Fitting an antibody to an SPW repeat protein

The antibody Fv in this tutorial covers a patch of helices and loops on an SPW repeat protein from Ruegeria. One stretch of the patch offers exposed backbone, an arginine, a glutamate and several hydrophobic side chains, and a separate loop runs alongside it.

Target sequence: MRKPIPPRKWLLAAMGIWLVLSPFLLFREETLLQGMAESEALVFMAAGFGALVMAGAGDRSHLLARVAPVSALGASLIAAPATLSFTGHIVATANAWLSGSALIALAVWEVKASRRLRAIS

Starting design: VH: QVQLVQSGAEVKKPGASVKVSCKASGYIFFLFGIHWVRQAPGQGLEWMGQISTFFGLTSYHQNFKDRVTMTRDTSISTAYMELSRLRSDDTAVYYCARNHGHGGGGGAFAIWGQGTTVTVSS VL: DIVMSQSPSSLSASVGDRVTITCKSSQSLYDSHYGRNALAWYQQKPGKSPKLLIYWASTLESGVPDRFSGSGSGTDFTLTISSLQPEDFATYYCQQSHGLPTFGQGTKLEIK

Here is the predicted structure of the unmutated complex.
């Protein structure tokens, strides 16, 4: 029988939902209607979908398989404003940096939780 | 290199339709919207509308919304603008333009096609 | 529609002159989500497509000479050419995208 879903999985799912919805909540309506922030919107929706997929995935026994995808997603979000040239979009850049940092923090929490369990056993 | 290449000049009679193509190269087509701007001889620039290339959503200026249709084909990175029920005052150069990559540059158009001359005469 | 008014409509100047073109909008162009004004400047030579010079009211586009500068906020905006060169004789347009994009009527800069 599987153990209860850890809080980290719920937080990852919440981050995923936030990222998918964030262009529609944060961007000016005219910006979206005029197609001016399509790259930002696509990045956040793709990252959000990826986070939801990771949150819905079953447990993995290998720590790296649990941590690396979340870390990579977080790093990709932090890099996105520079690589896709949207650093001038203040709201999108802040969302990318804060959400990416939050994903890195979730990965670190997973590592620390795994170490604590090993130390008890 | 990033460029927009438009179809060739057209001569049309009043009441006809024209469809101008705009082929994008050098960038990921669905990441940026395409706008259409026209310029009558000796006149300024007039925004006609835009298409969101990924979503296919359009916004048209009220002066054109009954007569213009903007479409795109993402498989060949091409946007289209069709203007129907042509009048002599539709004689103009028609440009496609892509928004700027830096947060849309405030809606600035960094990349322009070479223009397509459409002449409407009887 | 947001109306964009440029002045002057035409201007004669000599090489080396400092040139100022103004643009007024019927509404504020300040965008609180970006913290900037949604105003761009273009140069157009006869038979050519417009060329972007300035976006976000004051940000110089890559590859544009630094003799071009933009200033202003809210409803009043200025394009300045600090030392006019022979290649700068053209028509200049301002453009807003705070609402649906609209252009000023243009300013033709001619050699004196």

Every structure here is modeled, and every verdict on binding is a prediction drawn from the modeled interface, with nothing measured. Antibody residues carry H: for the heavy chain or L: for the light chain and are numbered sequentially along each, while target residues have no prefix. Each step is compared with the current lead, the best design so far, and its substitutions are kept only if it comes out ahead.

What does H:Ser52→Tyr do to the starting design? It comes out behind in the prediction. The serine, in CDR-H2, hydrogen bonds to the target's Glu38, and with tyrosine the antibody cannot be placed reliably. Both side chains have a hydroxyl, but the rigid ring probably holds it too far out to do the same job.

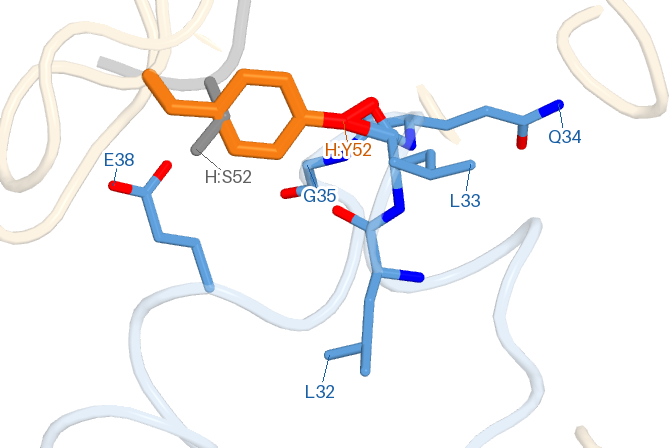
H:Ser52→Tyr is shown near Leu33, Gln34 and Glu38, with the old side chain gray, the new one orange and the target's residues blue. Each close-up shows one of several predicted models, with close polar atoms joined by dashes; only those that persist from model to model count as bonds in the text.

How does H:Phe32→Leu + H:Gly101→Tyr + L:Ser97→Arg fare? It comes out about level, so the start remains the current lead. Either residue at H:32 only grazes Glu38. H:Tyr101 rests against Ser85, where glycine had no lasting contact, and L:Arg97 replaces faint contacts with hydrogen bonds to Gln34 and packing on Met36. Added contacts evidently need not improve predicted binding.

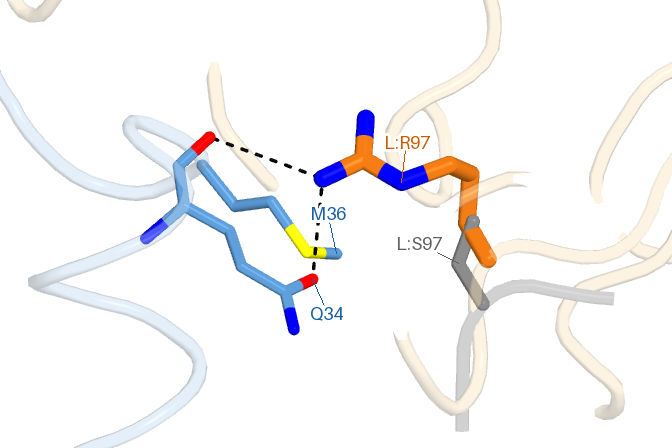
L:Ser97→Arg is shown with the target's Gln34 and Met36.

What about H:Gly33→Leu + H:Gln50→Tyr + L:Pro101→Thr? The prediction puts this set behind. In the current lead, the backbone of H:Gly33 hydrogen bonds to Glu38, H:Gln50 bonds to the backbone of Leu33 and lies against Gln34, and L:Pro101 brushes Gln34. The variant has no dependable pose. Crowding by the larger heavy-chain residues is plausible, but no single substitution can be blamed.

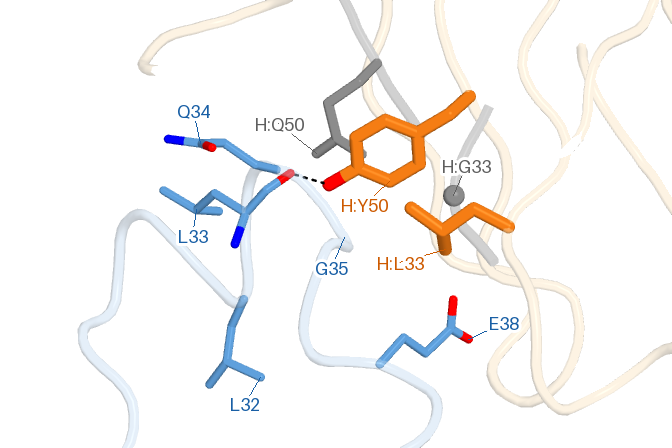
H:Gln50→Tyr and H:Gly33→Leu appear beside target residues Leu32 to Gly35 and Glu38.

What follows from H:Ser52→Gly? The prediction hardly moves, and serine stays. Glycine gives up the hydrogen bond to Glu38 and only skims Leu32 and Leu33. The antibody shifts, losing the H:Thr53 backbone bond to Glu38 and packing on Leu42 and Gln34. In exchange, H:Leu31 forms backbone bonds with Met36 and Ala37, and H:Phe32 meets Ala37, which may offset the losses.

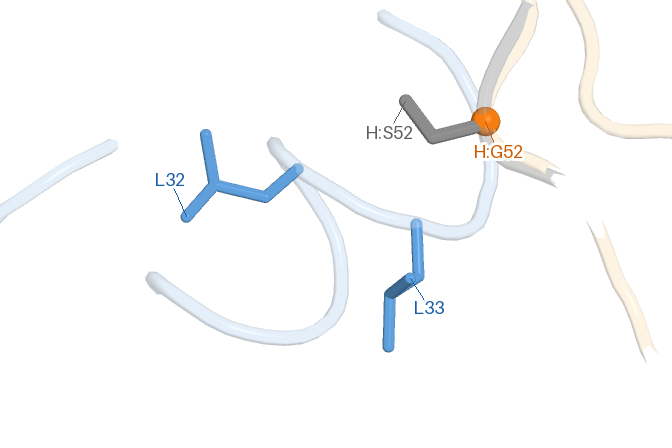
H:Ser52→Gly is shown near Leu32 and Leu33, with the old binder laid onto the new pose.

Where does L:Gly99→Ser land? It comes out far ahead in the prediction and becomes the current lead. This CDR-L3 residue hydrogen bonds to Gln34 through its backbone both before and after, so the contacts do not explain the gain. One possibility is that serine, being less flexible than glycine, steadies the loop in a shape that suits the target.

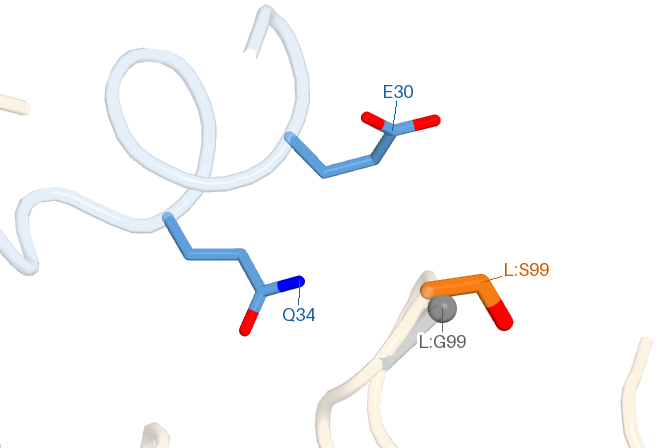
L:Gly99→Ser is drawn with the target's Glu30 and Gln34.

How does H:Ser52→Tyr behave with L:Ser99 in place? It falls far behind in the prediction. Once more the serine that bonds to Glu38 is removed, and no trustworthy arrangement of the complex emerges.

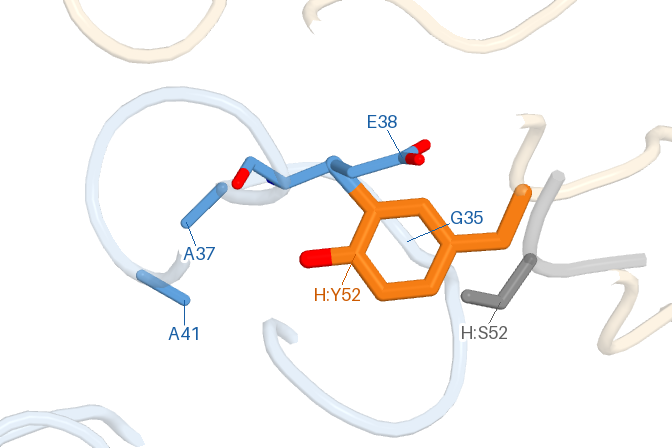
H:Ser52→Tyr appears among Gly35, Ala37, Glu38 and Ala41.

What comes of H:Phe54→Lys + H:Ser59→Met + L:Leu100→Gln? This step is predicted to trail by a wide margin. Beforehand, H:Phe54 leans on Leu42 and bonds to Glu38 through its backbone, H:Ser59 bonds to the backbone of Leu33, and L:Leu100 lightly touches Gln34. Afterward the antibody's position is uncertain. Methionine lacks serine's hydroxyl and lysine puts a charge near a hydrophobic residue, but these possible costs cannot be separated.

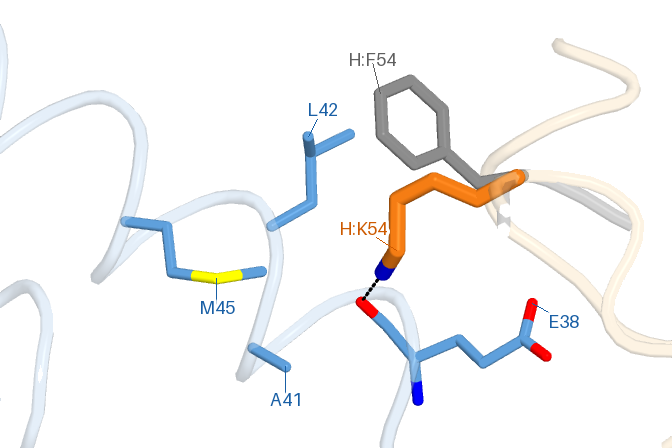
H:Phe54→Lys is shown with Glu38, Ala41, Leu42 and Met45.

Does H:Asn99→Ser change the picture? It comes out far behind in the prediction. In the current lead this CDR-H3 asparagine makes only glancing contact with Gln34, Gly35 and Met36, yet the serine variant finds no convincing pose. Such light contacts do not account for the drop, so asparagine may also support the shape of its own loop.

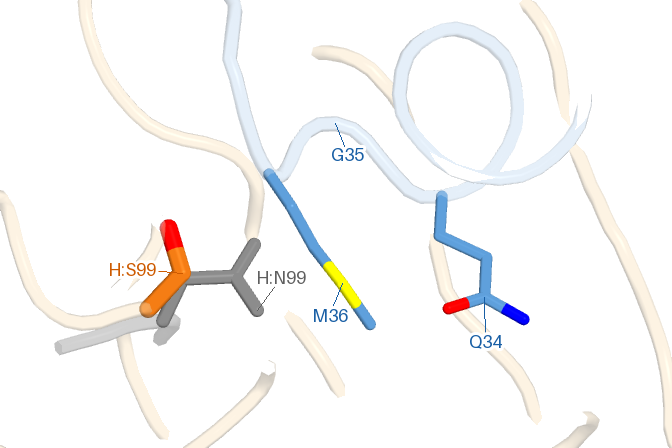
H:Asn99→Ser is drawn beside Gln34, Gly35 and Met36.

What is the effect of L:Tyr34→Asn? The variant ends up behind in the prediction. The CDR-L1 tyrosine lies against Met36, Gly88 and His89 and hydrogen bonds to His89, whereas asparagine scarcely reaches His89, Ile90 and Val91. L:Ser97 picks up packing on Met36, but L:His33 loses its backbone bond with Ile90 and H:Gln50 its packing on Leu33. The ring seems useful because it spans both parts of the patch.

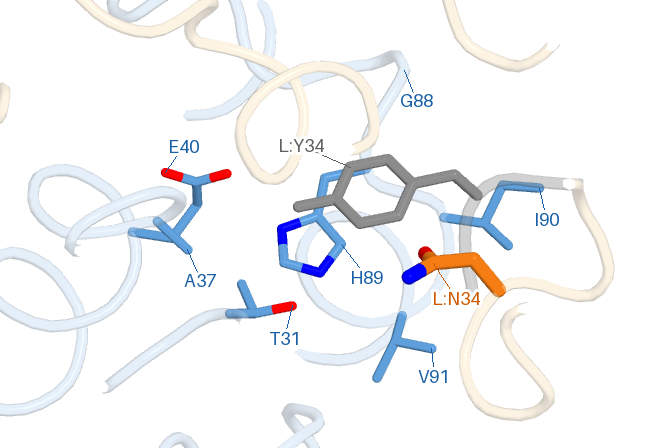
L:Tyr34→Asn is shown with target residues including Gly88, His89, Ile90 and Val91.

How is H:Gly103→Ala received? The prediction places it far behind. Glycine in this part of CDR-H3 pairs backbone to backbone with Ser85. Alanine instead bonds through its backbone to Met36 and Glu40 and touches His89, while a hydrogen bond from H:Thr53 to Glu38 and the packing of L:Tyr34 on Gly88 disappear. The loop appears to settle differently, at the expense of contacts elsewhere.

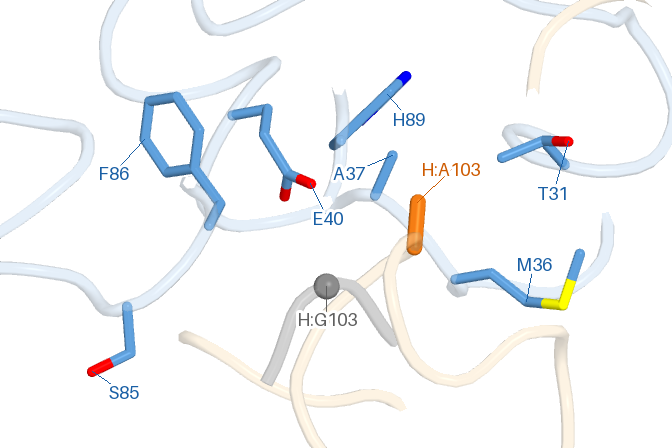
H:Gly103→Ala appears with target residues including Met36, Glu40, Ser85 and His89.

And H:Ser52→Arg + H:Phe54→Arg + H:Gly103→Ser? The result is roughly a tie in the prediction, and none is kept. H:Arg52 trades the bond to Glu38 for one to the backbone of Leu32 and packing on Gly35. H:Arg54 still meets Leu42 and forms a salt bridge with Glu38 in place of a backbone bond. H:Ser103 sits loosely by Ser85 and its neighbors, without glycine's backbone pairing. Contacts from H:Phe30, H:Leu31 and H:His35 are also lost, so gains and losses may cancel.

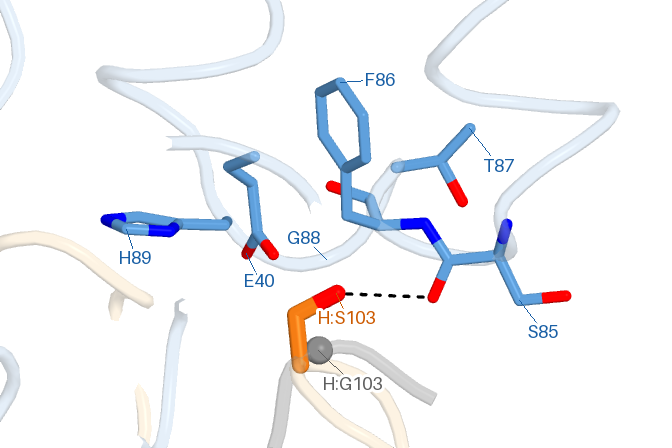
H:Gly103→Ser is shown with Glu40 and the target loop from Ser85 to His89.

What happens with H:Gly33→Asn? It lands far behind in the prediction. The CDR-H1 glycine offers its backbone to Glu38, and the asparagine variant cannot be positioned with confidence. Together with the earlier set containing leucine here, this suggests little room for a side chain.

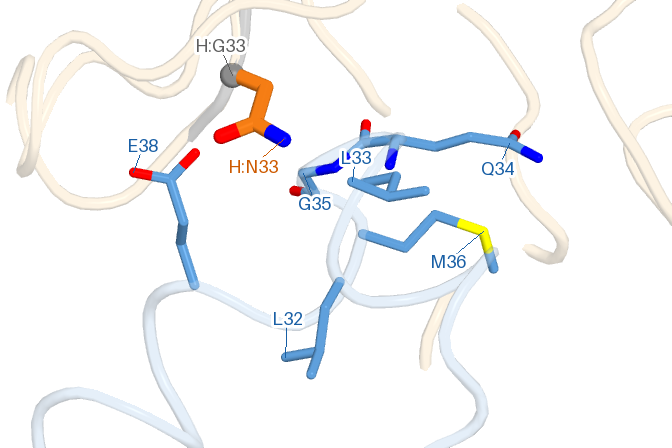
H:Gly33→Asn is shown near Leu32 to Met36 and Glu38, with the variant laid onto the earlier design's pose.

What does H:Gly103→Ser do on its own? It comes out ahead in the prediction and joins L:Ser99 in the current lead. Serine keeps the backbone pairing with Ser85, nestles against Phe86 and Gly88, and hydrogen bonds to the backbone of Gly88. Since alanine fares so poorly, the hydroxyl is the likely advantage. The same serine lacks these bonds alongside the two arginines, so its benefit seems to depend on the surrounding interface.

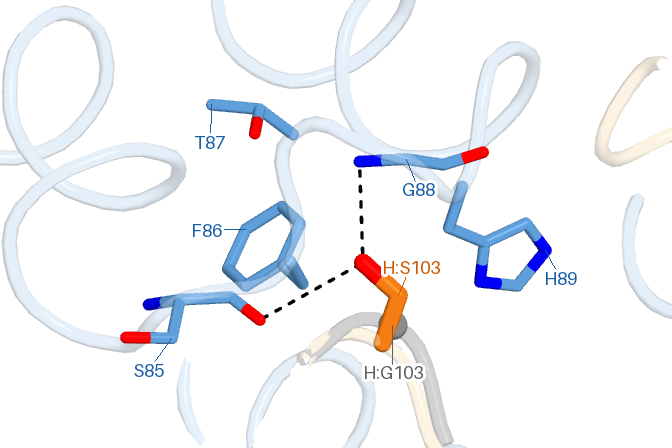
H:Gly103→Ser is drawn against target residues Ser85 to His89.

Where does H:Ser52→Tyr stand against this design? It is far behind in the prediction, again exchanging the bond to Glu38 for an unresolved pose. Size alone is probably not the cause, because arginine is accommodated here in one combination. A stiff aromatic ring may be harder to fit than a flexible chain.

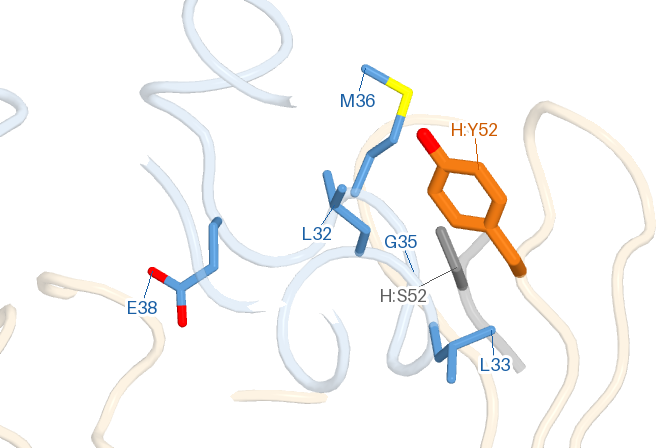
H:Ser52→Tyr appears with Leu32, Leu33, Gly35, Met36 and Glu38.

How does H:Thr53→Tyr + H:Phe54→Val + H:His102→Gln compare? It moves ahead in the prediction, and all three substitutions enter the current lead. H:Tyr53 loses threonine's side-chain bond to Glu38 but keeps the backbone bond. H:Val54 preserves phenylalanine's contacts with Glu38 and Leu42 and also presses against Glu38, while H:102 still only grazes Ser85. Nearby, H:Phe55 gains a backbone bond and packing with Glu38, and H:Gly33 pairs with the backbone of Gly35, although H:Phe30 leaves Leu42 and L:Tyr34 leaves Met36. CDR-H2 seems to cup the glutamate more closely, with the credit belonging to the whole set.

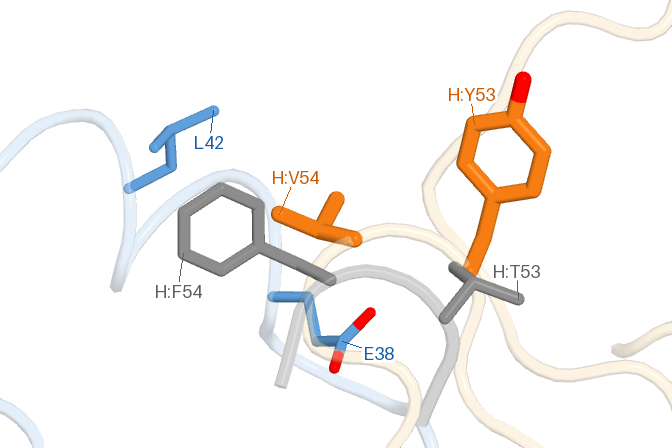
H:Phe54→Val and H:Thr53→Tyr are shown with Glu38 and Leu42.

What does L:His98→Arg bring? It finishes about even in the prediction, so histidine stays. The CDR-L3 histidine lies against Arg28 and bonds to it through its backbone. Arginine keeps the packing but sets one positive charge near another, a likely cost that a new hydrogen bond between L:Ser32 and Arg28 may balance.

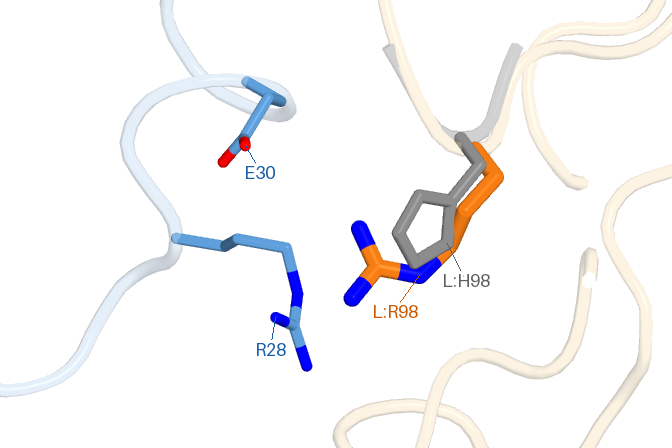
L:His98→Arg is drawn beside the target's Arg28 and Glu30.

What if H:Gln102→His restores the earlier residue? The prediction is essentially unchanged, and glutamine is retained. Both residues merely brush Ser85. L:Tyr34 regains its packing on Met36, while H:Ser103 loses a hydrogen bond to the backbone of Ser85. This suggests that the earlier three-part gain comes mainly from the CDR-H2 pair, though neither member is tested alone.

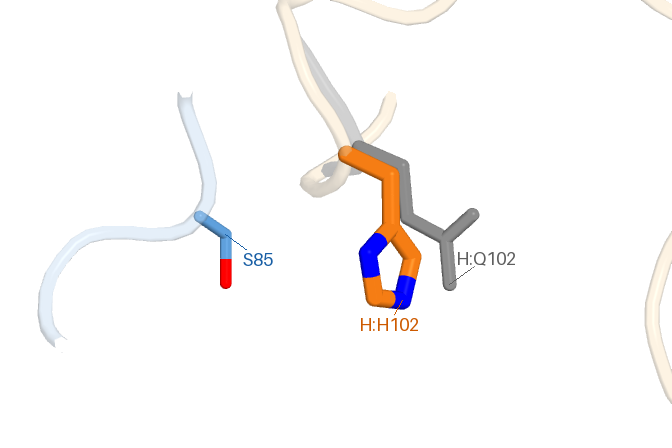
H:Gln102→His is shown next to the target's Ser85.

The best design of the series carries H:Thr53→Tyr + H:Phe54→Val + H:His102→Gln + H:Gly103→Ser + L:Gly99→Ser. It comes out far ahead of the start in the prediction, with a confidently modeled interface.

Final design: VH: QVQLVQSGAEVKKPGASVKVSCKASGYIFFLFGIHWVRQAPGQGLEWMGQISYVFGLTSYHQNFKDRVTMTRDTSISTAYMELSRLRSDDTAVYYCARNHGQSGGGGAFAIWGQGTTVTVSS VL: DIVMSQSPSSLSASVGDRVTITCKSSQSLYDSHYGRNALAWYQQKPGKSPKLLIYWASTLESGVPDRFSGSGSGTDFTLTISSLQPEDFATYYCQQSHSLPTFGQGTKLEIK

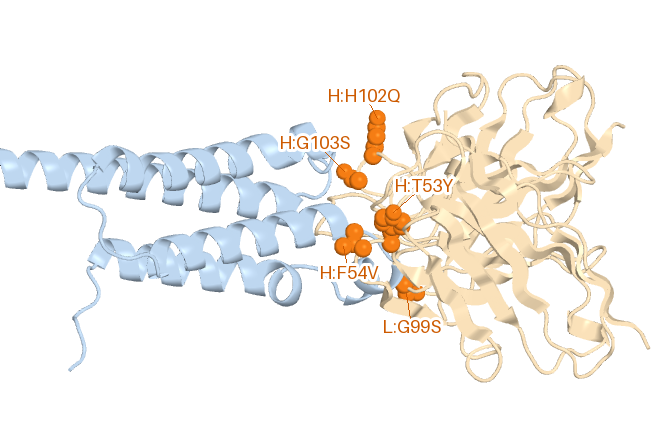
The whole final complex is shown with the target pale blue, the binder pale orange and the side chains that differ from the start as orange spheres.

Against this target, the predictions favor a CDR-H2 that surrounds Glu38 with hydrogen bonds, from the small hydroxyl side chain of H:Ser52 and the backbone of H:Tyr53, H:Val54 and H:Phe55. Hydrophobic side chains at H:54 and H:55 cover Ala41, Leu42 and Met45. Along Leu33 to Met36, they favor glycine at H:33, asparagine at H:99, and polar residues that reach the target's backbone, namely H:His35, H:Gln50 and H:Ser59.

Serine is preferred to glycine at L:99, beside Gln34, and at H:103, where it bonds to the loop from Ser85 to Gly88. An aromatic L:Tyr34 covers Gly88 and His89, and the acidic L:Asp31 pairs with Arg28. The predictions disfavor tyrosine at H:52, the side chains tried at H:33, serine at H:99, alanine at H:103 and asparagine at L:34. Added arginines bring no net predicted gain in the variants tried, and the designs that come out ahead keep the backbone hydrogen bonds already made at the substituted positions.